Designing a minibinder against an integron gene cassette protein

The target is an integron gene cassette protein from Sphingomonadales, possibly a single domain of it. The binding site spans several strands, their neighbouring loops and the end of the chain.

Target sequence: MLKKMIPIVTVSLIAAPVLAQPRYSGGNEPVTLSASETDPCSYGVIVELAPETTISVYPGASEELEAIGELAEATPVWVCETSNDEQMVGIIYATYHGEDCEVSSPVAEDTDYFGPCDSGWVMAQDVELLAG

The starting binder has 64 residues and meets the site with two helices: QAKMKKMKALTYKELENYEWLVERYEELLKAPDKTPDTQRALKILKKLIEKFEKRMAEYAKAAQ

Predicted structure:
Amino acid sequence: MLKKMIPIVTVSLIAAPVLAQPRYSGGNEPVTLSASETDPCSYGVIVELAPETTISVYPGASEELEAIGELAEATPVWVCETSNDEQMVGIIYATYHGEDCEVSSPVAEDTDYFGPCDSGWVMAQDVELLAG
Amino acid sequence: QAKMKKMKALTYKELENYEWLVERYEELLKAPDKTPDTQRALKILKKLIEKFEKRMAEYAKAAQ
């Protein structure tokens, strides 16, 4: 009486997590240009999502860091990286009108960006991509 | 004077951003195929341009 058939349940149904550990994709300066046959960055513009006149630029993908600069609404930017949690983007932006940031051509290998333009990290919600 | 918030003076950088907005807007208007992404970009740019032109008009009036 003490020994009943034990029902067996099987299963290792848990699909292996597809934890593509998102590469920590340049959450620090310098922002990195990824090698590909296409342009390494997408064109965008700073938009104000809150009633503030500027947004903060950070030296890495964390708003807990001390800001290194500010950008006004309508500033054109190149979006080159996205943080692992997708909350922030790594951008490059001109220091003067007409400056060529050298990001409109493919790069042969992953390349840290050291200039001539400025770079840093901003909240993704503050950037709108413009066609492409 | 102490009653209303003074219009912030436009910086050289802000005027450069305006010029860029207009140039980009006109480029996208001429695009032969207006994808949904292009249409969204046009709306964003138009809103920013109108906001900036309003500031410029208000500043010019206050400077007279």

All structures and outcomes here are computed, and none comes from an experiment. Each round mutates the incumbent, the best binder so far. Residues belong to the binder unless marked as the target's.

1. E16->D, N17->Y and R24->L alter helix 1, and L48->F alters helix 2. E16 hydrogen-bonds to the backbone of target H97, N17 bonds to target T75, R24 rests on target Y43, and L48 nestles among target V45, V47, E73 and A74. Is this variant a stronger or a weaker candidate? Much weaker, the prediction says, and it is dropped. No reliable bound arrangement emerges. Larger rings at 17 and 48 may crowd the interface, but no mutation can be singled out.

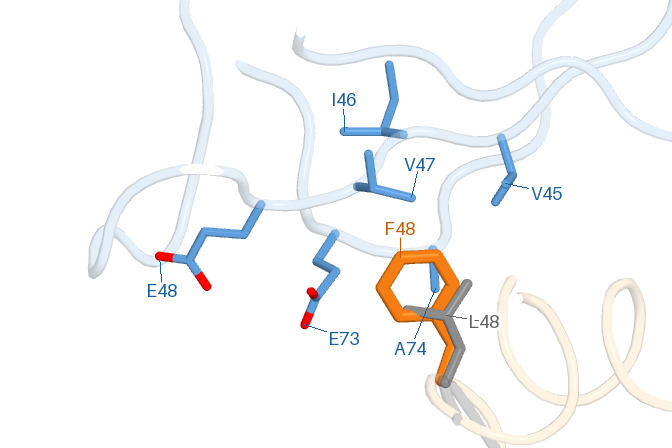
L48->F is overlaid on the earlier pose near target V45, V47, E73 and A74, with the old side chain gray, the new one orange and target residues blue. These views use one predicted model apiece and draw its polar contacts as dashes; the text goes by what most predictions agree on, which may be fewer bonds.

2. L28->Y replaces a helix 1 leucine that only grazes target A131. Is the variant worse at binding than the incumbent? No, it is predicted to be better, and it takes over. Y28 hydrogen-bonds to the backbone of target A131, and F52 settles against target A74. Tyrosine's reach and hydroxyl probably suit the exposed backbone at the target's tail.

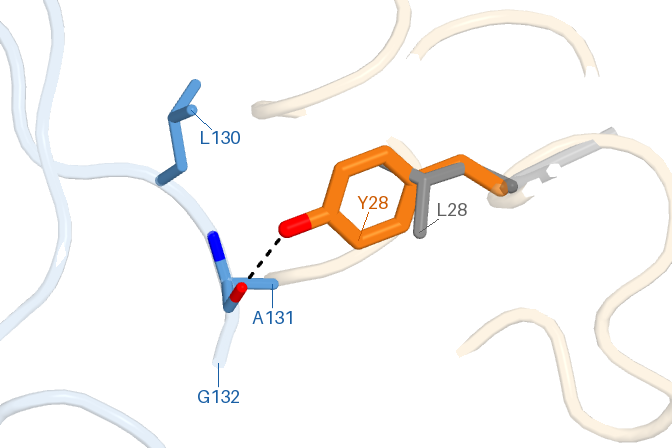
L28->Y is shown beside target L130, A131 and G132, with the old binder overlaid on the new pose.

3. What does A41->D, in helix 2 where alanine lies against target L130, do to binding? It enhances modelled binding and is kept. D41 lies against target L130 and A131 and hydrogen-bonds to the backbone of target A131 and G132. D37 now meets target A131, while Y28 loses its bond and L45 leaves target L130. A short carboxylate is well suited to backbone NH groups, which may outweigh those losses.

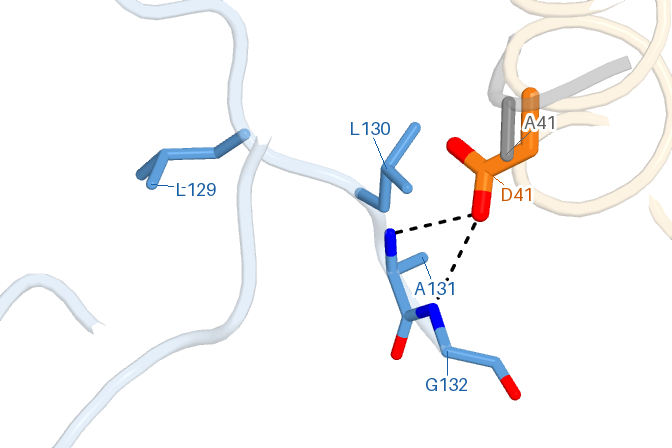
A41->D is shown with target residues L129 through G132.

4. R55->S shortens a helix 2 arginine that leans on target E52. Is it true that this would impair recognition? True, predicted recognition suffers, so R55 stays. Serine makes no lasting contact, presumably lacking the length and positive charge to engage the glutamate.

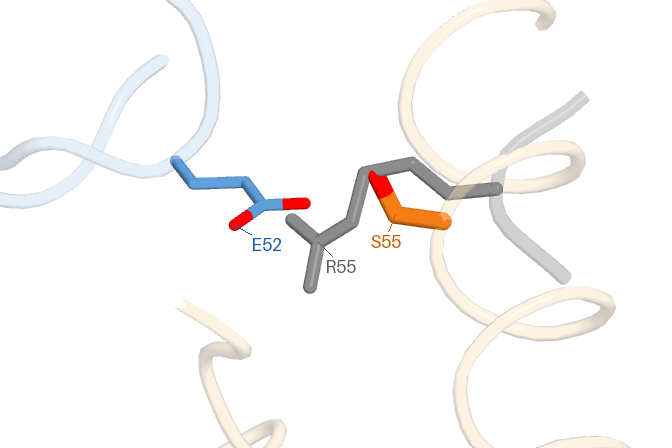
R55->S is shown near target E52.

5. A9->P in a loop joins L21->A in helix 1 and D37->G and E50->V in helix 2. L21 touches target A74 and D37 touches target A131, while A9 and E50 have no steady partner. Does this set reduce affinity? No, it raises predicted affinity, and all four carry forward. G37 just brushes target A131 and the other three make no stable contact, but N17 gains packing against target T75 and W20 against target L130. Smaller side chains may let the helices seat better, though the credit cannot be divided.

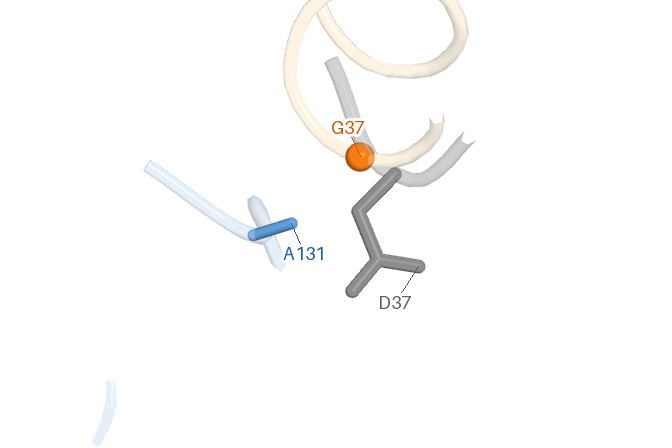
D37->G is shown beside target A131.

6. E16->D, D41->K, K51->A and F52->L come together. E16 now skims target H97, D41 holds the target's tail, K51 forms a salt bridge with target E73 and bonds to the backbone of target L49, and F52 rests on target A74. Do they make a stronger or a weaker candidate? Far weaker, by prediction, and they are discarded. The model finds no convincing pose. Lysine cannot accept hydrogen bonds as aspartate does, and alanine cannot form a salt bridge, so several anchors probably fail together.

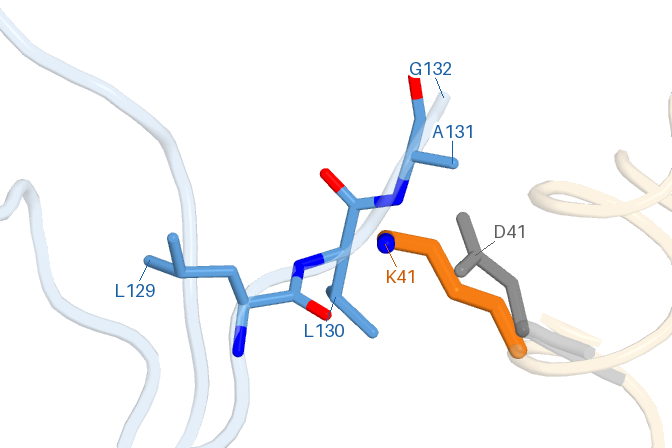
D41->K is overlaid on the earlier pose near target L129 through G132.

7. K51->A and F52->L return, removing the same partners of target L49, E73 and A74, now with L15->K and Y28->L. L15, in helix 1, has no steady partner, and Y28 lies against target G132. Is this variant worse than the incumbent? Yes, its computed binding is worse, so the incumbent stands. K15, L28 and A51 make no lasting contact, L52 only grazes target A74, and R24 trades target Y43 for the backbone of target G132. Losing the salt bridge and both rings is a plausible cause. The milder drop than in round 6 hints that D41 matters, though other mutations differ too.

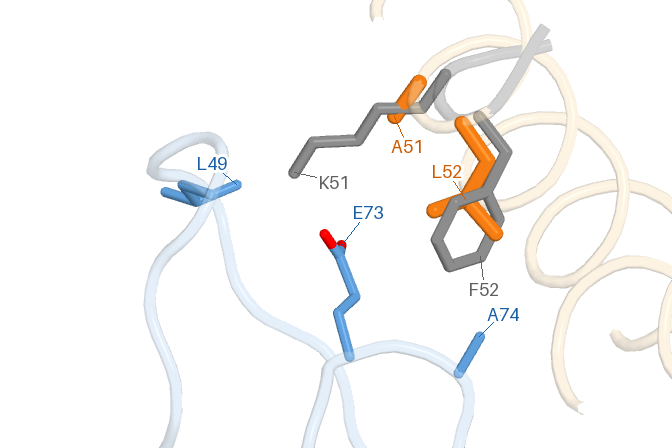
K51->A and F52->L are shown with target L49, E73 and A74.

8. What does E23->D, at a helix 1 position that skims target H97, do to binding? It leaves predicted binding about unchanged and is not adopted. D23 keeps both the charge and the faint contact, so side-chain length seems to matter little here.

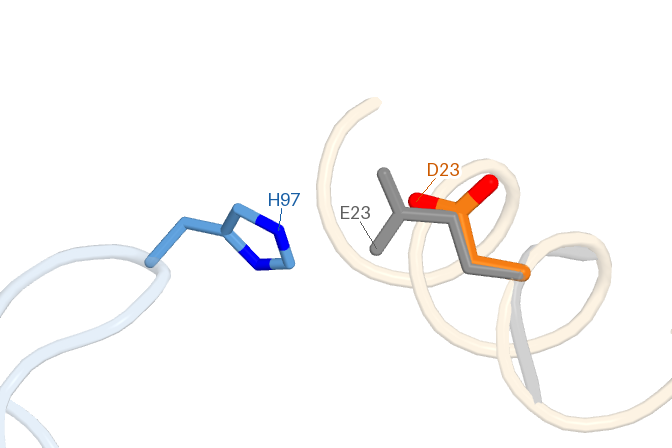
E23->D is shown near target H97.

9. R55->L puts a hydrophobic residue where arginine meets target E52. Is it true that recognition would be impaired? True, and severely in the model, so R55 remains. Leucine loses the contact, and E16's renewed bond to the backbone of target H97 does not compensate. Together with round 4, this suggests a need for a long, positive side chain. The contacts do not explain why leucine costs more than serine.

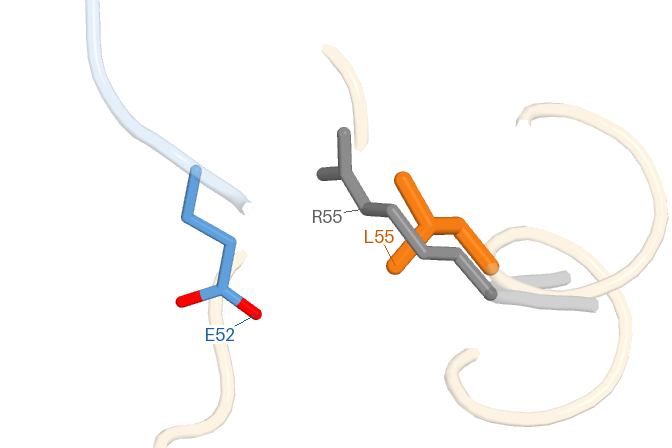
R55->L is shown near target E52.

10. K6->S in a loop accompanies K13->Q and E27->R in helix 1. K13 brushes target T95, and the other two have no steady partner. Do these mutations reduce affinity? No, computed affinity rises, and this becomes the incumbent. Q13 sits against target A72 and hydrogen-bonds to its backbone, S6 grazes target E52, and R27 stays unengaged. The glutamine amide is the likeliest contributor, although it is not tested alone.

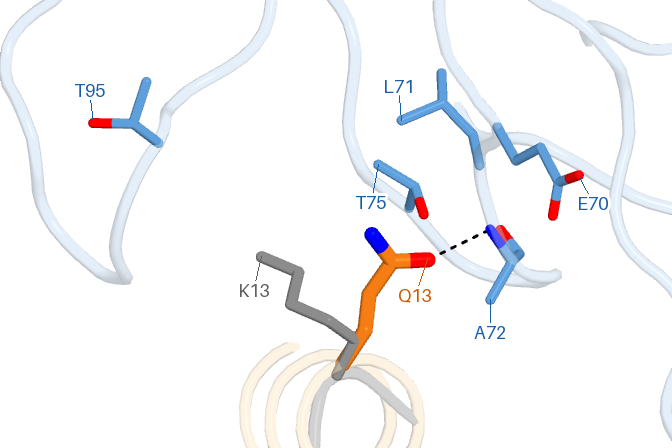
K13->Q is shown among target E70, L71, A72, T75 and T95.

11. E58->A removes a helix 2 charge that has no lasting target contact. Is the candidate stronger or weaker? Neither; it is predicted to be about equivalent, and E58 is retained. Alanine makes no contact either, as expected for a position away from the interface.

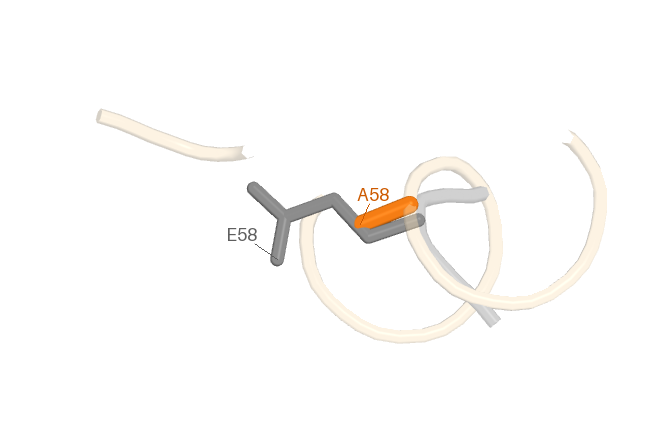
E58->A is shown with no target residue close enough to draw.

12. R40->I, I44->T and K51->R all fall in helix 2. R40 forms a salt bridge with target E128 and bonds to the backbone of target L129, I44 rests on target E128 and L130, and K51 holds target E73 and L49. Is the variant worse than the incumbent? Yes, modelled binding is worse, and it is set aside. I40 loses arginine's contacts, and T44 hydrogen-bonds to target E128 but leaves target L130. R51 preserves lysine's interactions, so the cost probably arises at 40, 44 or both.

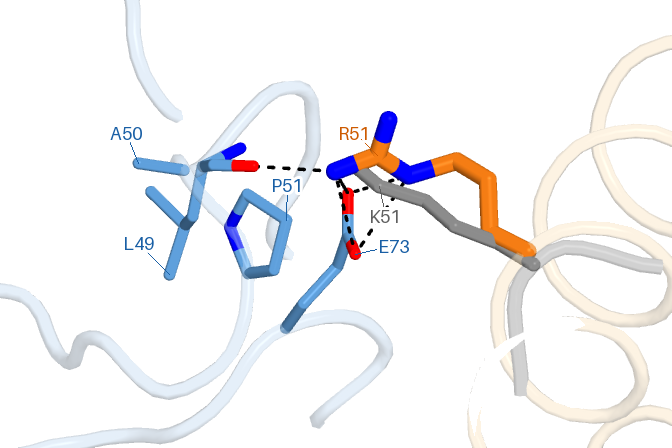
K51->R is shown with target L49, A50, P51 and E73.

13. What does L48->N do to binding, given that leucine sits among target V45, V47, E73 and A74? It badly impairs predicted binding, and L48 stays. No dependable pose remains. A polar amide is probably costly to bury against this largely hydrophobic patch.

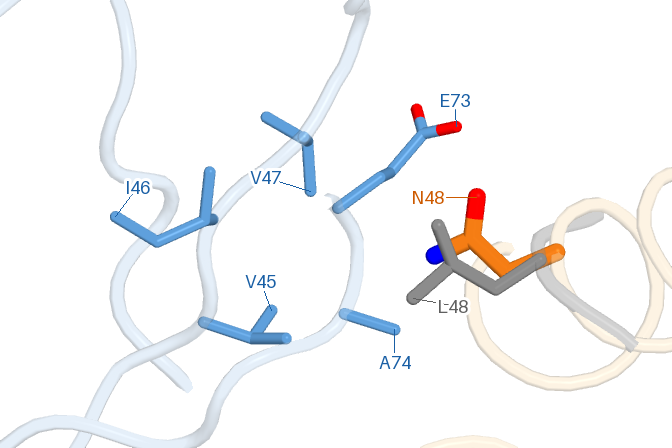
L48->N is overlaid on the earlier pose near target V45, I46, V47, E73 and A74.

14. K8->Q, E16->Q, G37->I and F52->Q are combined. Loop residue K8 touches target E52, F52 rests on target A74, and E16 and G37 skim target H97 and A131 respectively. Is it true that recognition would suffer? True, predicted recognition falls sharply, and none is kept. Q8 loses its partner, Q16 changes little, I37 presses on target A131, and Q52 only brushes target E73. R24 gains a bond to the backbone of target G132, but Q13, T38 and K51 lose theirs to the backbone of target A72, G132 and L49 respectively. Such scattered losses suggest a shifted binder, with no single cause isolated.

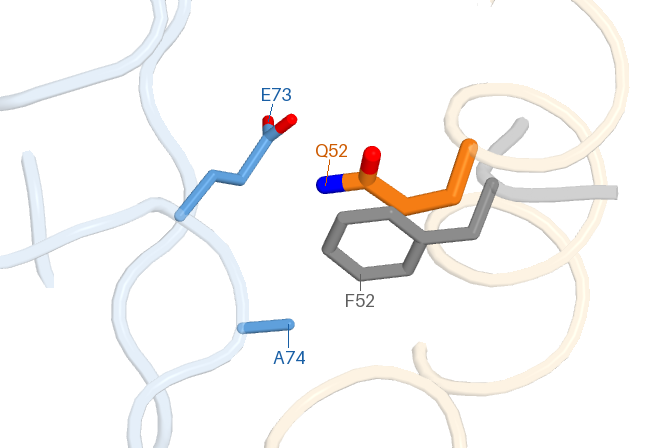
F52->Q is shown with target E73 and A74.

15. Does R24->L, replacing the helix 1 arginine that lies on target Y43, reduce affinity? No, predicted affinity stays about level, and the incumbent is unchanged. L24 leaves target Y43 and just reaches target L130. The arginine's contact appears dispensable, which suggests that the other mutations drove the drop in round 1.

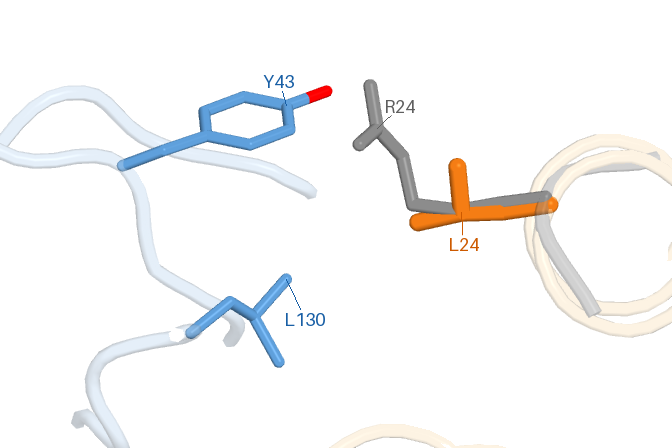
R24->L is shown near target Y43 and L130.

16. W20->I replaces a helix 1 tryptophan that hydrogen-bonds to target Y43 and covers target Y43, V45, P76 and L130. Is this a stronger or a weaker candidate? Neither; the prediction is about the same, and W20 stays. I20 rests on target P76 and H97, while E16 bonds to the backbone of target H97 and R24 bonds to target Y43. These neighbours may make up for the missing ring.

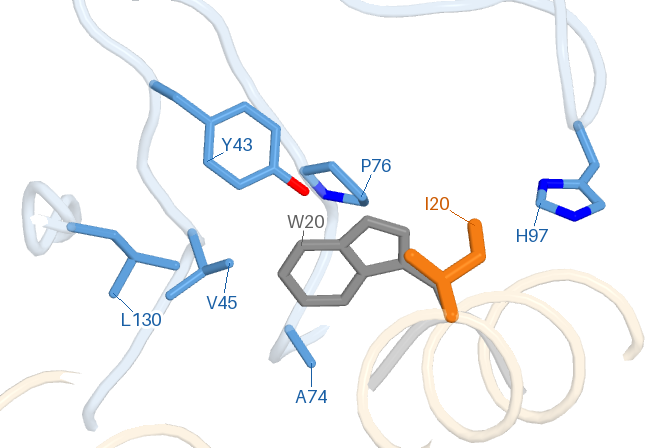
W20->I is shown among target Y43, V45, A74, P76, H97 and L130.

The best design overall comes from round 10 and carries K6->S, A9->P, K13->Q, L21->A, E27->R, L28->Y, D37->G, A41->D and E50->V. It is predicted to bind far better than the start, with a confidently modelled interface.

Final sequence: QAKMKSMKPLTYQELENYEWAVERYERYLKAPDKTPGTQRDLKILKKLIVKFEKRMAEYAKAAQ

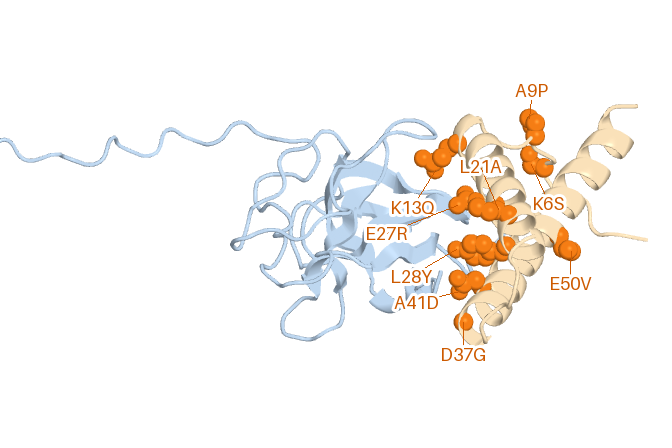
The final complex shows the target in pale blue, the binder in pale orange and side chains that differ from the start as orange spheres.

For this target, the predictions favor a hydrophobic centre bordered by hydrogen bonds and positive charges. Single mutations support leucine at 48 against target V45, V47 and A74, arginine at 55 beside target E52, and aspartate at 41 and tyrosine at 28 along the target's tail. Grouped mutations point, less firmly, to R40 and I44 at target E128 and L130, lysine or arginine at 51 for target E73, F52 on target A74, and Q13 at the backbone of target A72. N17 and W20 span the surface around target T75 and P76, although 20 also accepts isoleucine. Positions 23, 24 and 58 tolerate the substitutions tried. The predictions argue against a polar residue at 48, against removing the positive charges that face target glutamates, and against giving up the backbone hydrogen bonds at the target's tail.